The target is a bacterial KilA-N DNA-binding domain-containing protein, with this sequence: MDIQAIQQIIFYVRGQRVILDFHLAELYEVETKILKQAVRRNIERFPDDFMFELTKDEINSLIHNIRSQSVIFNWPSITYTPFAFTEQGVAMLSSVLRSERAIKVNI

The starting design is a 78-residue minibinder: MSSLEKIKKYLKKEFKKLGFELTDKQVEIVVDALFMVAIFYFPEEPGKAIKKDPEKFVKRFSKKFGKKKIKFFEKLEQ

This is the structural model for those sequences.
């Protein structure tokens, strides 16, 4: 993933920088379903300032902003609400995914 | 000492100040978390930025998560 693609995956929601579950799944090279299941099994490790589910209004606002900015970002065709992870949520996710799965982190 | 070994050394030092004696396995987990968090700040080359001043980034990481939030890292206390 190049630098422009990485910069495009950071959104502002509720006044915080977040990365969405499907982008994190891409970075970890796992299915989004697997990532979300691992989070749910460890939900007590993700307080609201680590991870939260987007509302439908928030999803619609993000989609609108992306389309209005002519960004080459394709919102996945999904029927669920994405999880949004703050900086500390991403740190916790790395721990959860590594402890449950062998996942290589590219740096 | 390699940049990665310096990072691990500083992580063990800073987490010990917070009451956690990190095992080698736990240190690997925290290293991965540190590099993923660096994406928020240095998306071009997060590893290079950390390697340039690893103690600074390790201290920033520890301060950001604090003693209470670090307990959410499963297995870090084991």

The site centers on a helical stretch of the target running from E87 to S99, flanked by strand residues R17 to I19 and by helical L27, Y28 and R45. The binder meets it mainly with its second and fourth helices. All structures and binding effects here are computed, not measured. Each candidate edits the running best, initially the starting design, and is compared with it.

## Candidate 1: Y41Q

The predicted effect of Y41Q on binding is unfavorable. In the binder's second helix, Y41 lies against target E87 and hydrogen-bonds to it. Glutamine can also donate a hydrogen bond, but it lacks the broad, rigid ring. The variant cannot be placed reliably on the target, so its contacts are unknown. Y41 stays.

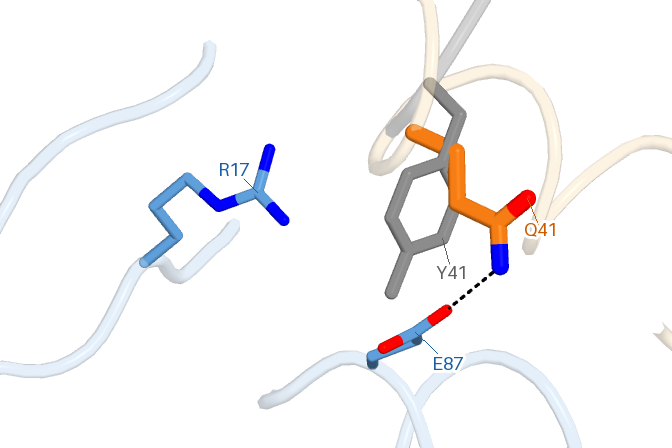
Y41Q near target R17 and E87, with the old side chain in gray, the new one in orange and target residues in blue. Here and below, any dashes link polar atoms that lie close in one sampled model; the text counts only contacts that most of the models share.

## Candidate 2: F40A

Once F40A is adopted, the binder is predicted to hold the target far more loosely. Binder F40, also in the second helix, nestles among target R17, V18, I19, T86, E87 and V90, and its backbone hydrogen-bonds to R17. No dependable pose emerges with alanine, whose methyl group presumably leaves this pocket mostly empty. We keep F40.

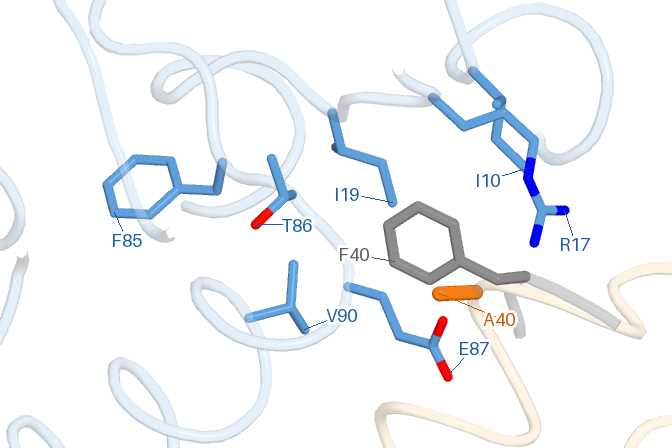
F40A, laid onto the earlier pose, among target R17, I19, T86, E87 and V90.

## Candidate 3: V37T

V37T is a predicted gain for binding. Threonine has nearly valine's shape, and this second-helix position touches target E87 and A91 both before and after. A hydroxyl may suit the charged neighbor better than a methyl does, although no new hydrogen bond appears.

Elsewhere, binder I39 reaches target I19, binder F65 reaches target F50, and binder K75 forms a salt bridge with target E44, while binder M36 loses target L27. The benefit may come from these small adjustments. T37 joins the running best.

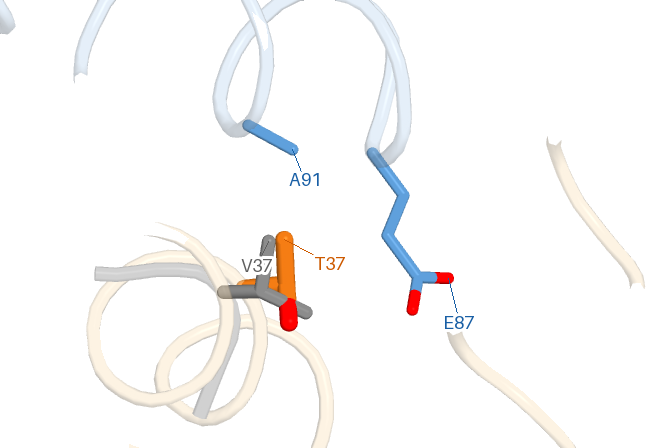
V37T beside target E87 and A91.

## Candidate 4: F65H

When you put F65H into the binder, its predicted affinity rises. In the fourth helix, F65 rests against target F50, Q88 and A91. Histidine gives up F50, keeps Q88 and A91, and hydrogen-bonds to target E87. A ring that can also donate a hydrogen bond plausibly suits this partly polar patch.

The pose shifts as well. Binder M36 regains target L27 and binder F72 meets target S95, while the salt bridge from binder D32 to target R98 is among the losses. H65 is carried forward.

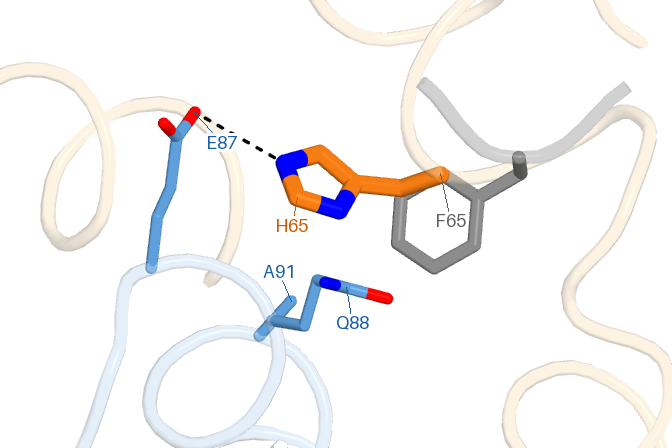
F65H near target E87, Q88 and A91, with the old binder laid onto the new pose.

## Candidate 5: H65L/K71M

Let's talk about H65L/K71M. It is predicted to hurt binding. Leucine at 65 touches target F50 but loses histidine's contacts with E87, Q88 and A91, including the hydrogen bond. Further along the fourth helix, K71 only grazes target R45, and methionine finds no lasting partner. The lost histidine contacts are the likelier cause, but the edits are not tested separately. Neither is kept.

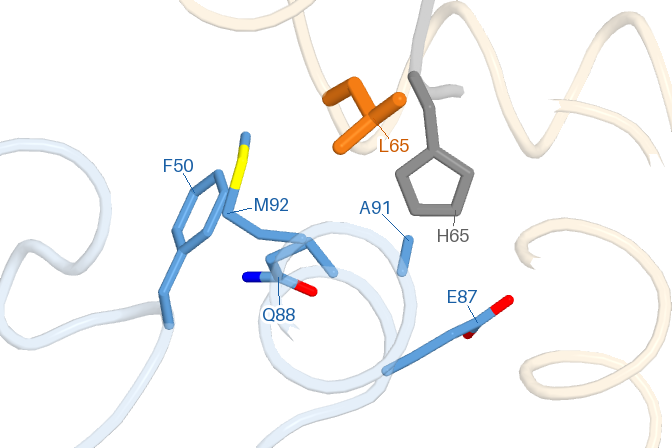
H65L near target F50, E87, Q88 and A91.

## Candidate 6: M36I

The computed effect of M36I on binding is unfavorable. From the second helix, binder M36 reaches target L27 and Y28. Isoleucine keeps Y28 but trades L27 for V90. Both side chains are hydrophobic, so shape probably matters: methionine is long and flexible, whereas isoleucine is shorter and branches near the backbone. M36 stays.

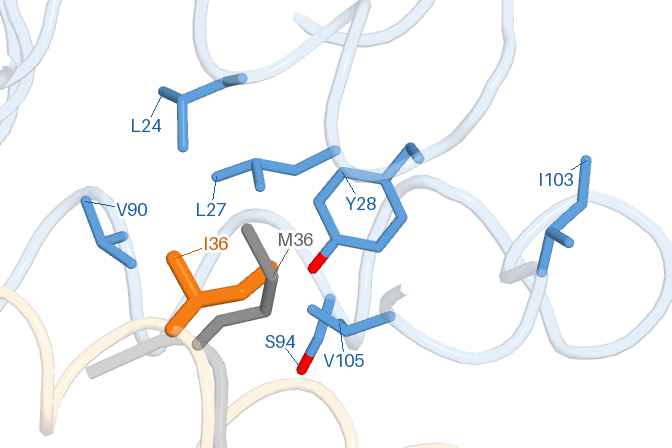
M36I near target L27, Y28 and V90.

## Candidate 7: Y41F

With Y41F in place, the binder is expected to bind about as before. Phenylalanine still lies against target E87 but cannot hydrogen-bond to it. Elsewhere, binder D32 recovers its salt bridge with target R98, and the backbone of binder A33 hydrogen-bonds to target S94. Set beside Y41Q, this suggests that the ring matters more than the hydroxyl, though the new contacts may offset a loss. The running best keeps Y41.

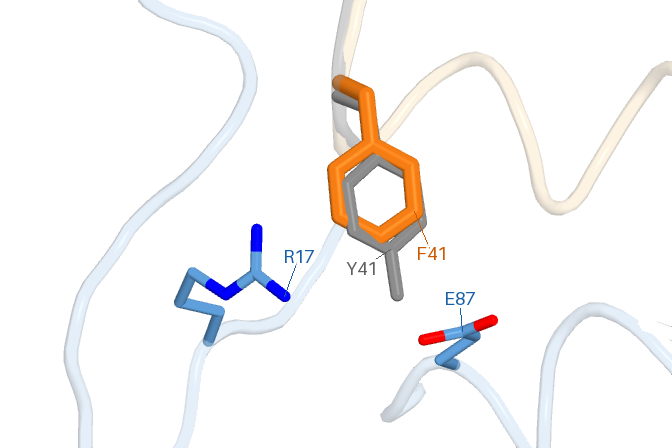
Y41F near target R17 and E87.

## Candidate 8: D32L/Y41N

D32L/Y41N is a large predicted loss for binding. In the running best, second-helix D32 only brushes target S94, A102 and I103, while binder Y41 has its hydrogen bond to target E87. The variant yields no trustworthy pose. Removing the ring at 41 echoes Y41Q, but removing the charge at 32 may contribute too. Both edits are dropped.

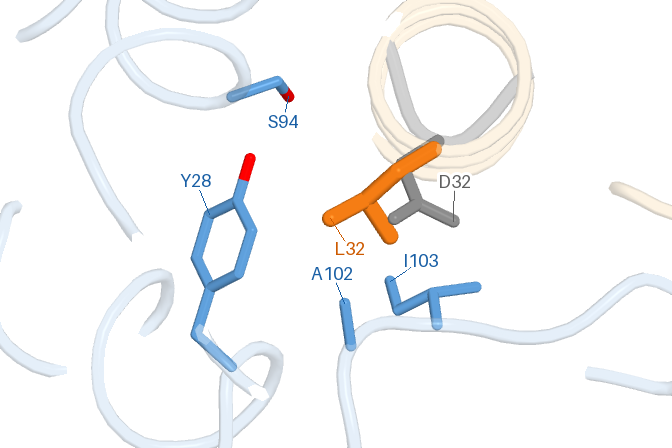
D32L, laid onto the earlier pose, near target S94, A102 and I103.

## Candidate 9: F40L

Put F40L into the binder and the modelled affinity falls sharply. Here F40 occupies the same target pocket as before, also touching I10. Leucine is hydrophobic and much larger than alanine, yet it too leaves the complex without a reliable pose. The pocket seems to need the size and flat shape of the aromatic ring, so F40 remains.

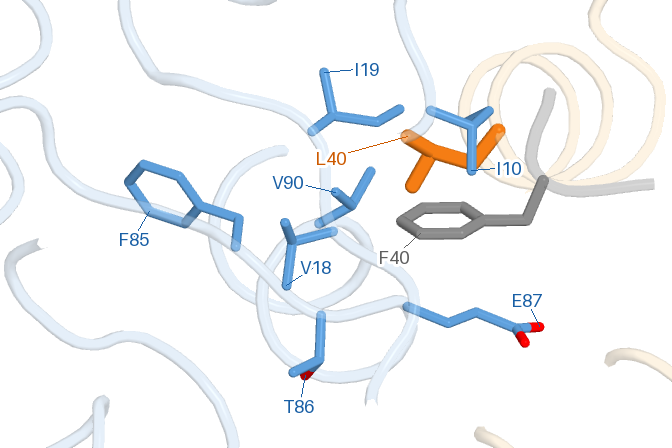
F40L, laid onto the earlier pose, among target I10, V18, I19, E87 and V90.

## Candidate 10: D32H/M36A

Consider D32H/M36A. It is predicted to hurt binding badly. Histidine at 32 rests against target R98 but offers it no negative charge. Alanine at 36 touches target V90 and loses L27 and Y28, and the pose shifts. Shortening residue 36 fits the lesson of M36I, although we cannot divide the blame between the edits. Neither is retained.

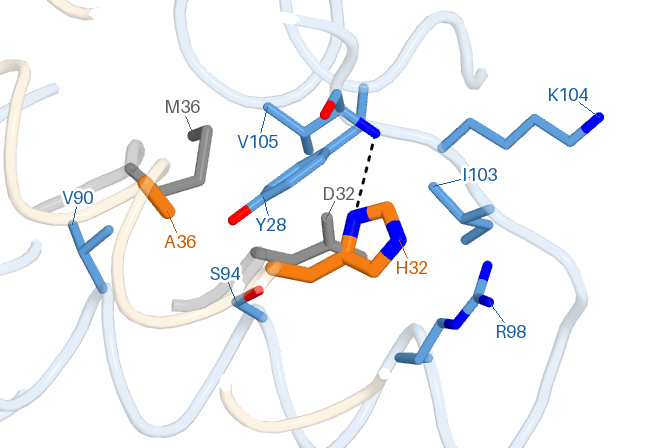
D32H/M36A near target Y28, V90, S94 and R98.

## Candidate 11: K51A

The predicted effect of K51A on binding is essentially nil. K51 sits in the binder's third helix and just skims target N106, and alanine just skims neighboring I107. Such a peripheral position probably has little to gain or lose. The running best is unchanged.

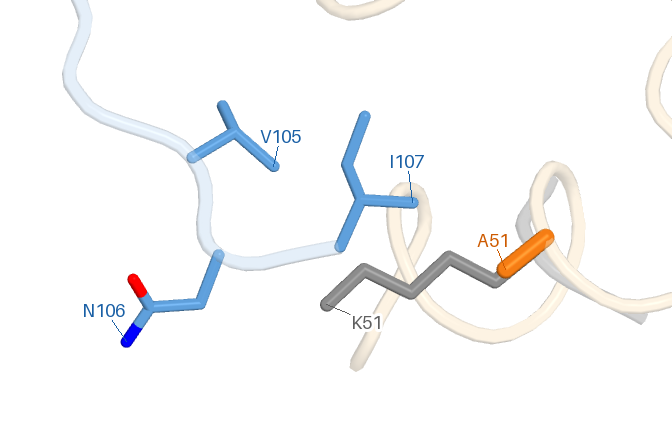
K51A near target V105, N106 and I107.

## Candidate 12: K69L

Once K69L is adopted, the binder is predicted to bind more tightly. In the running best, fourth-helix K69 has no persistent partner. Leucine makes only light contact with target A91, M92 and S95, but binder F72 now also reaches target V96 and S99, and binder D32 regains its salt bridge with target R98. Replacing an unpaired charge with a nonpolar group may help the helix settle against this uncharged surface. L69 is carried forward.

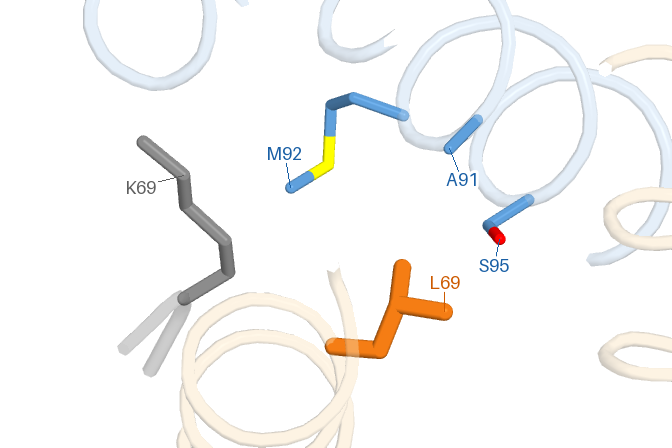
K69L near target A91, M92 and S95, with the old binder laid onto the new pose.

## Candidate 13: M36I

M36I, now made alongside L69, is a predicted loss for binding. Isoleucine gives up both target L27 and Y28 and touches V90, V105 and I107 instead. In both backgrounds, then, other hydrophobic contacts do not seem to replace methionine's reach toward L27. We keep M36.

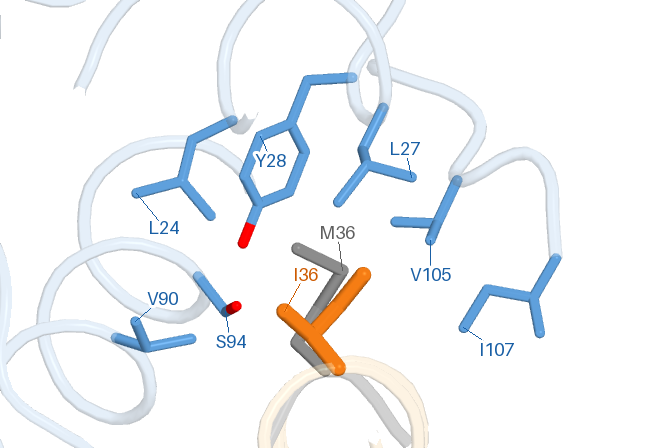
M36I near target L27, Y28, V90, V105 and I107.

## Candidate 14: A33P/K68N

When you introduce A33P/K68N, the computed affinity rises. In the second helix, proline keeps alanine's contact with target A91 and adds S94. In the fourth, K68 lies against target F50 and hydrogen-bonds to Q88, whereas asparagine only grazes F50, Q88 and M92. Binder T37 also loses a contact with target V90.

These contacts do not readily explain the gain, especially since proline often strains a helix. Neither edit can be credited alone, and both enter the running best.

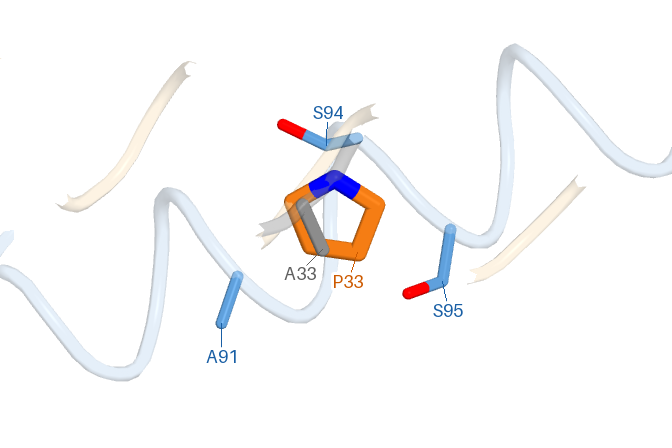
A33P near target A91, S94 and S95.

## Candidate 15: E44G/K64R

Now take E44G/K64R. It is predicted to leave binding about the same. Binder position 44, in a loop, has no stable contact as either glutamate or glycine. At 64, in the fourth helix, arginine preserves lysine's salt bridge with target E87 but comes close to the like charge of target R17. Binder R60 loses its own bridge to E87. Either positive residue appears workable at 64, and the edits are not taken up.

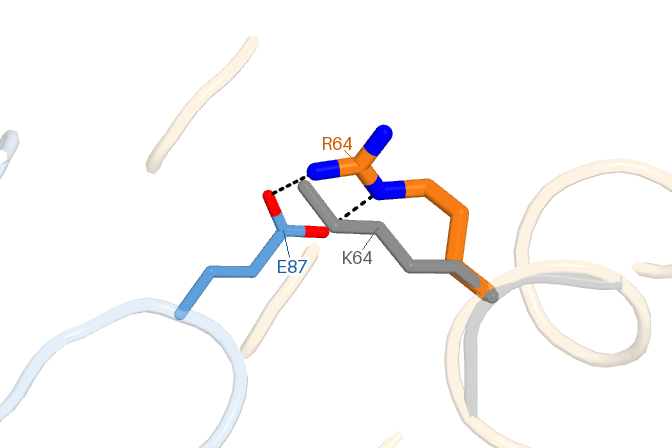
K64R beside target E87.

## Candidate 16: F72N

The modelled effect of F72N on binding is unfavorable. From the fourth helix, F72 spreads across target R45, M92, S95, V96 and S99. Asparagine hydrogen-bonds to R45 and still touches M92, but loses the rest. The polar bond apparently cannot replace the ring's broad coverage, so F72 stays.

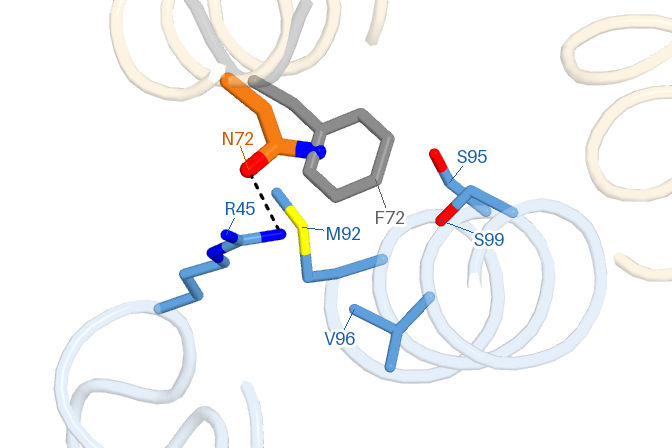
F72N near target R45, M92, S95, V96 and S99.

## What this target wants

The best design overall is candidate 14, which carries A33P/V37T/F65H/K68N/K69L. It has a confidently modelled interface and is predicted to bind far better than the starting design.

Its sequence is: MSSLEKIKKYLKKEFKKLGFELTDKQVEIVVDPLFMTAIFYFPEEPGKAIKKDPEKFVKRFSKKHGKNLIKFFEKLEQ

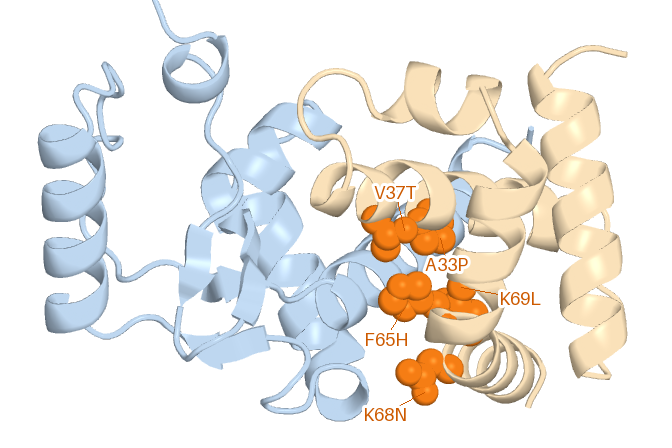
The final complex, with the target in pale blue, the binder in pale orange and side chains that differ from the start as orange spheres.

The predictions favor large hydrophobic anchors on the binder: phenylalanine at 40 in the pocket by target I19 and V90, methionine at 36 reaching target L27 and Y28, and phenylalanine at 72 over target M92 and V96.

Around target E87, they favor polar and positive partners: threonine at 37, histidine at 65, and salt bridges from binder R60 and K64. Position 41 appears to need an aromatic ring, with the hydroxyl optional. Leucine is preferred to lysine at 69, and P33 and N68 are supported only as a pair. Binder I29 and D32 meet target R98, though neither is tested alone, while positions 44 and 51 seem to matter little.

The changes to avoid, according to the predictions, are shrinking the anchors, branching or shortening residue 36, and trading the rings at 41 and 72 for small polar side chains.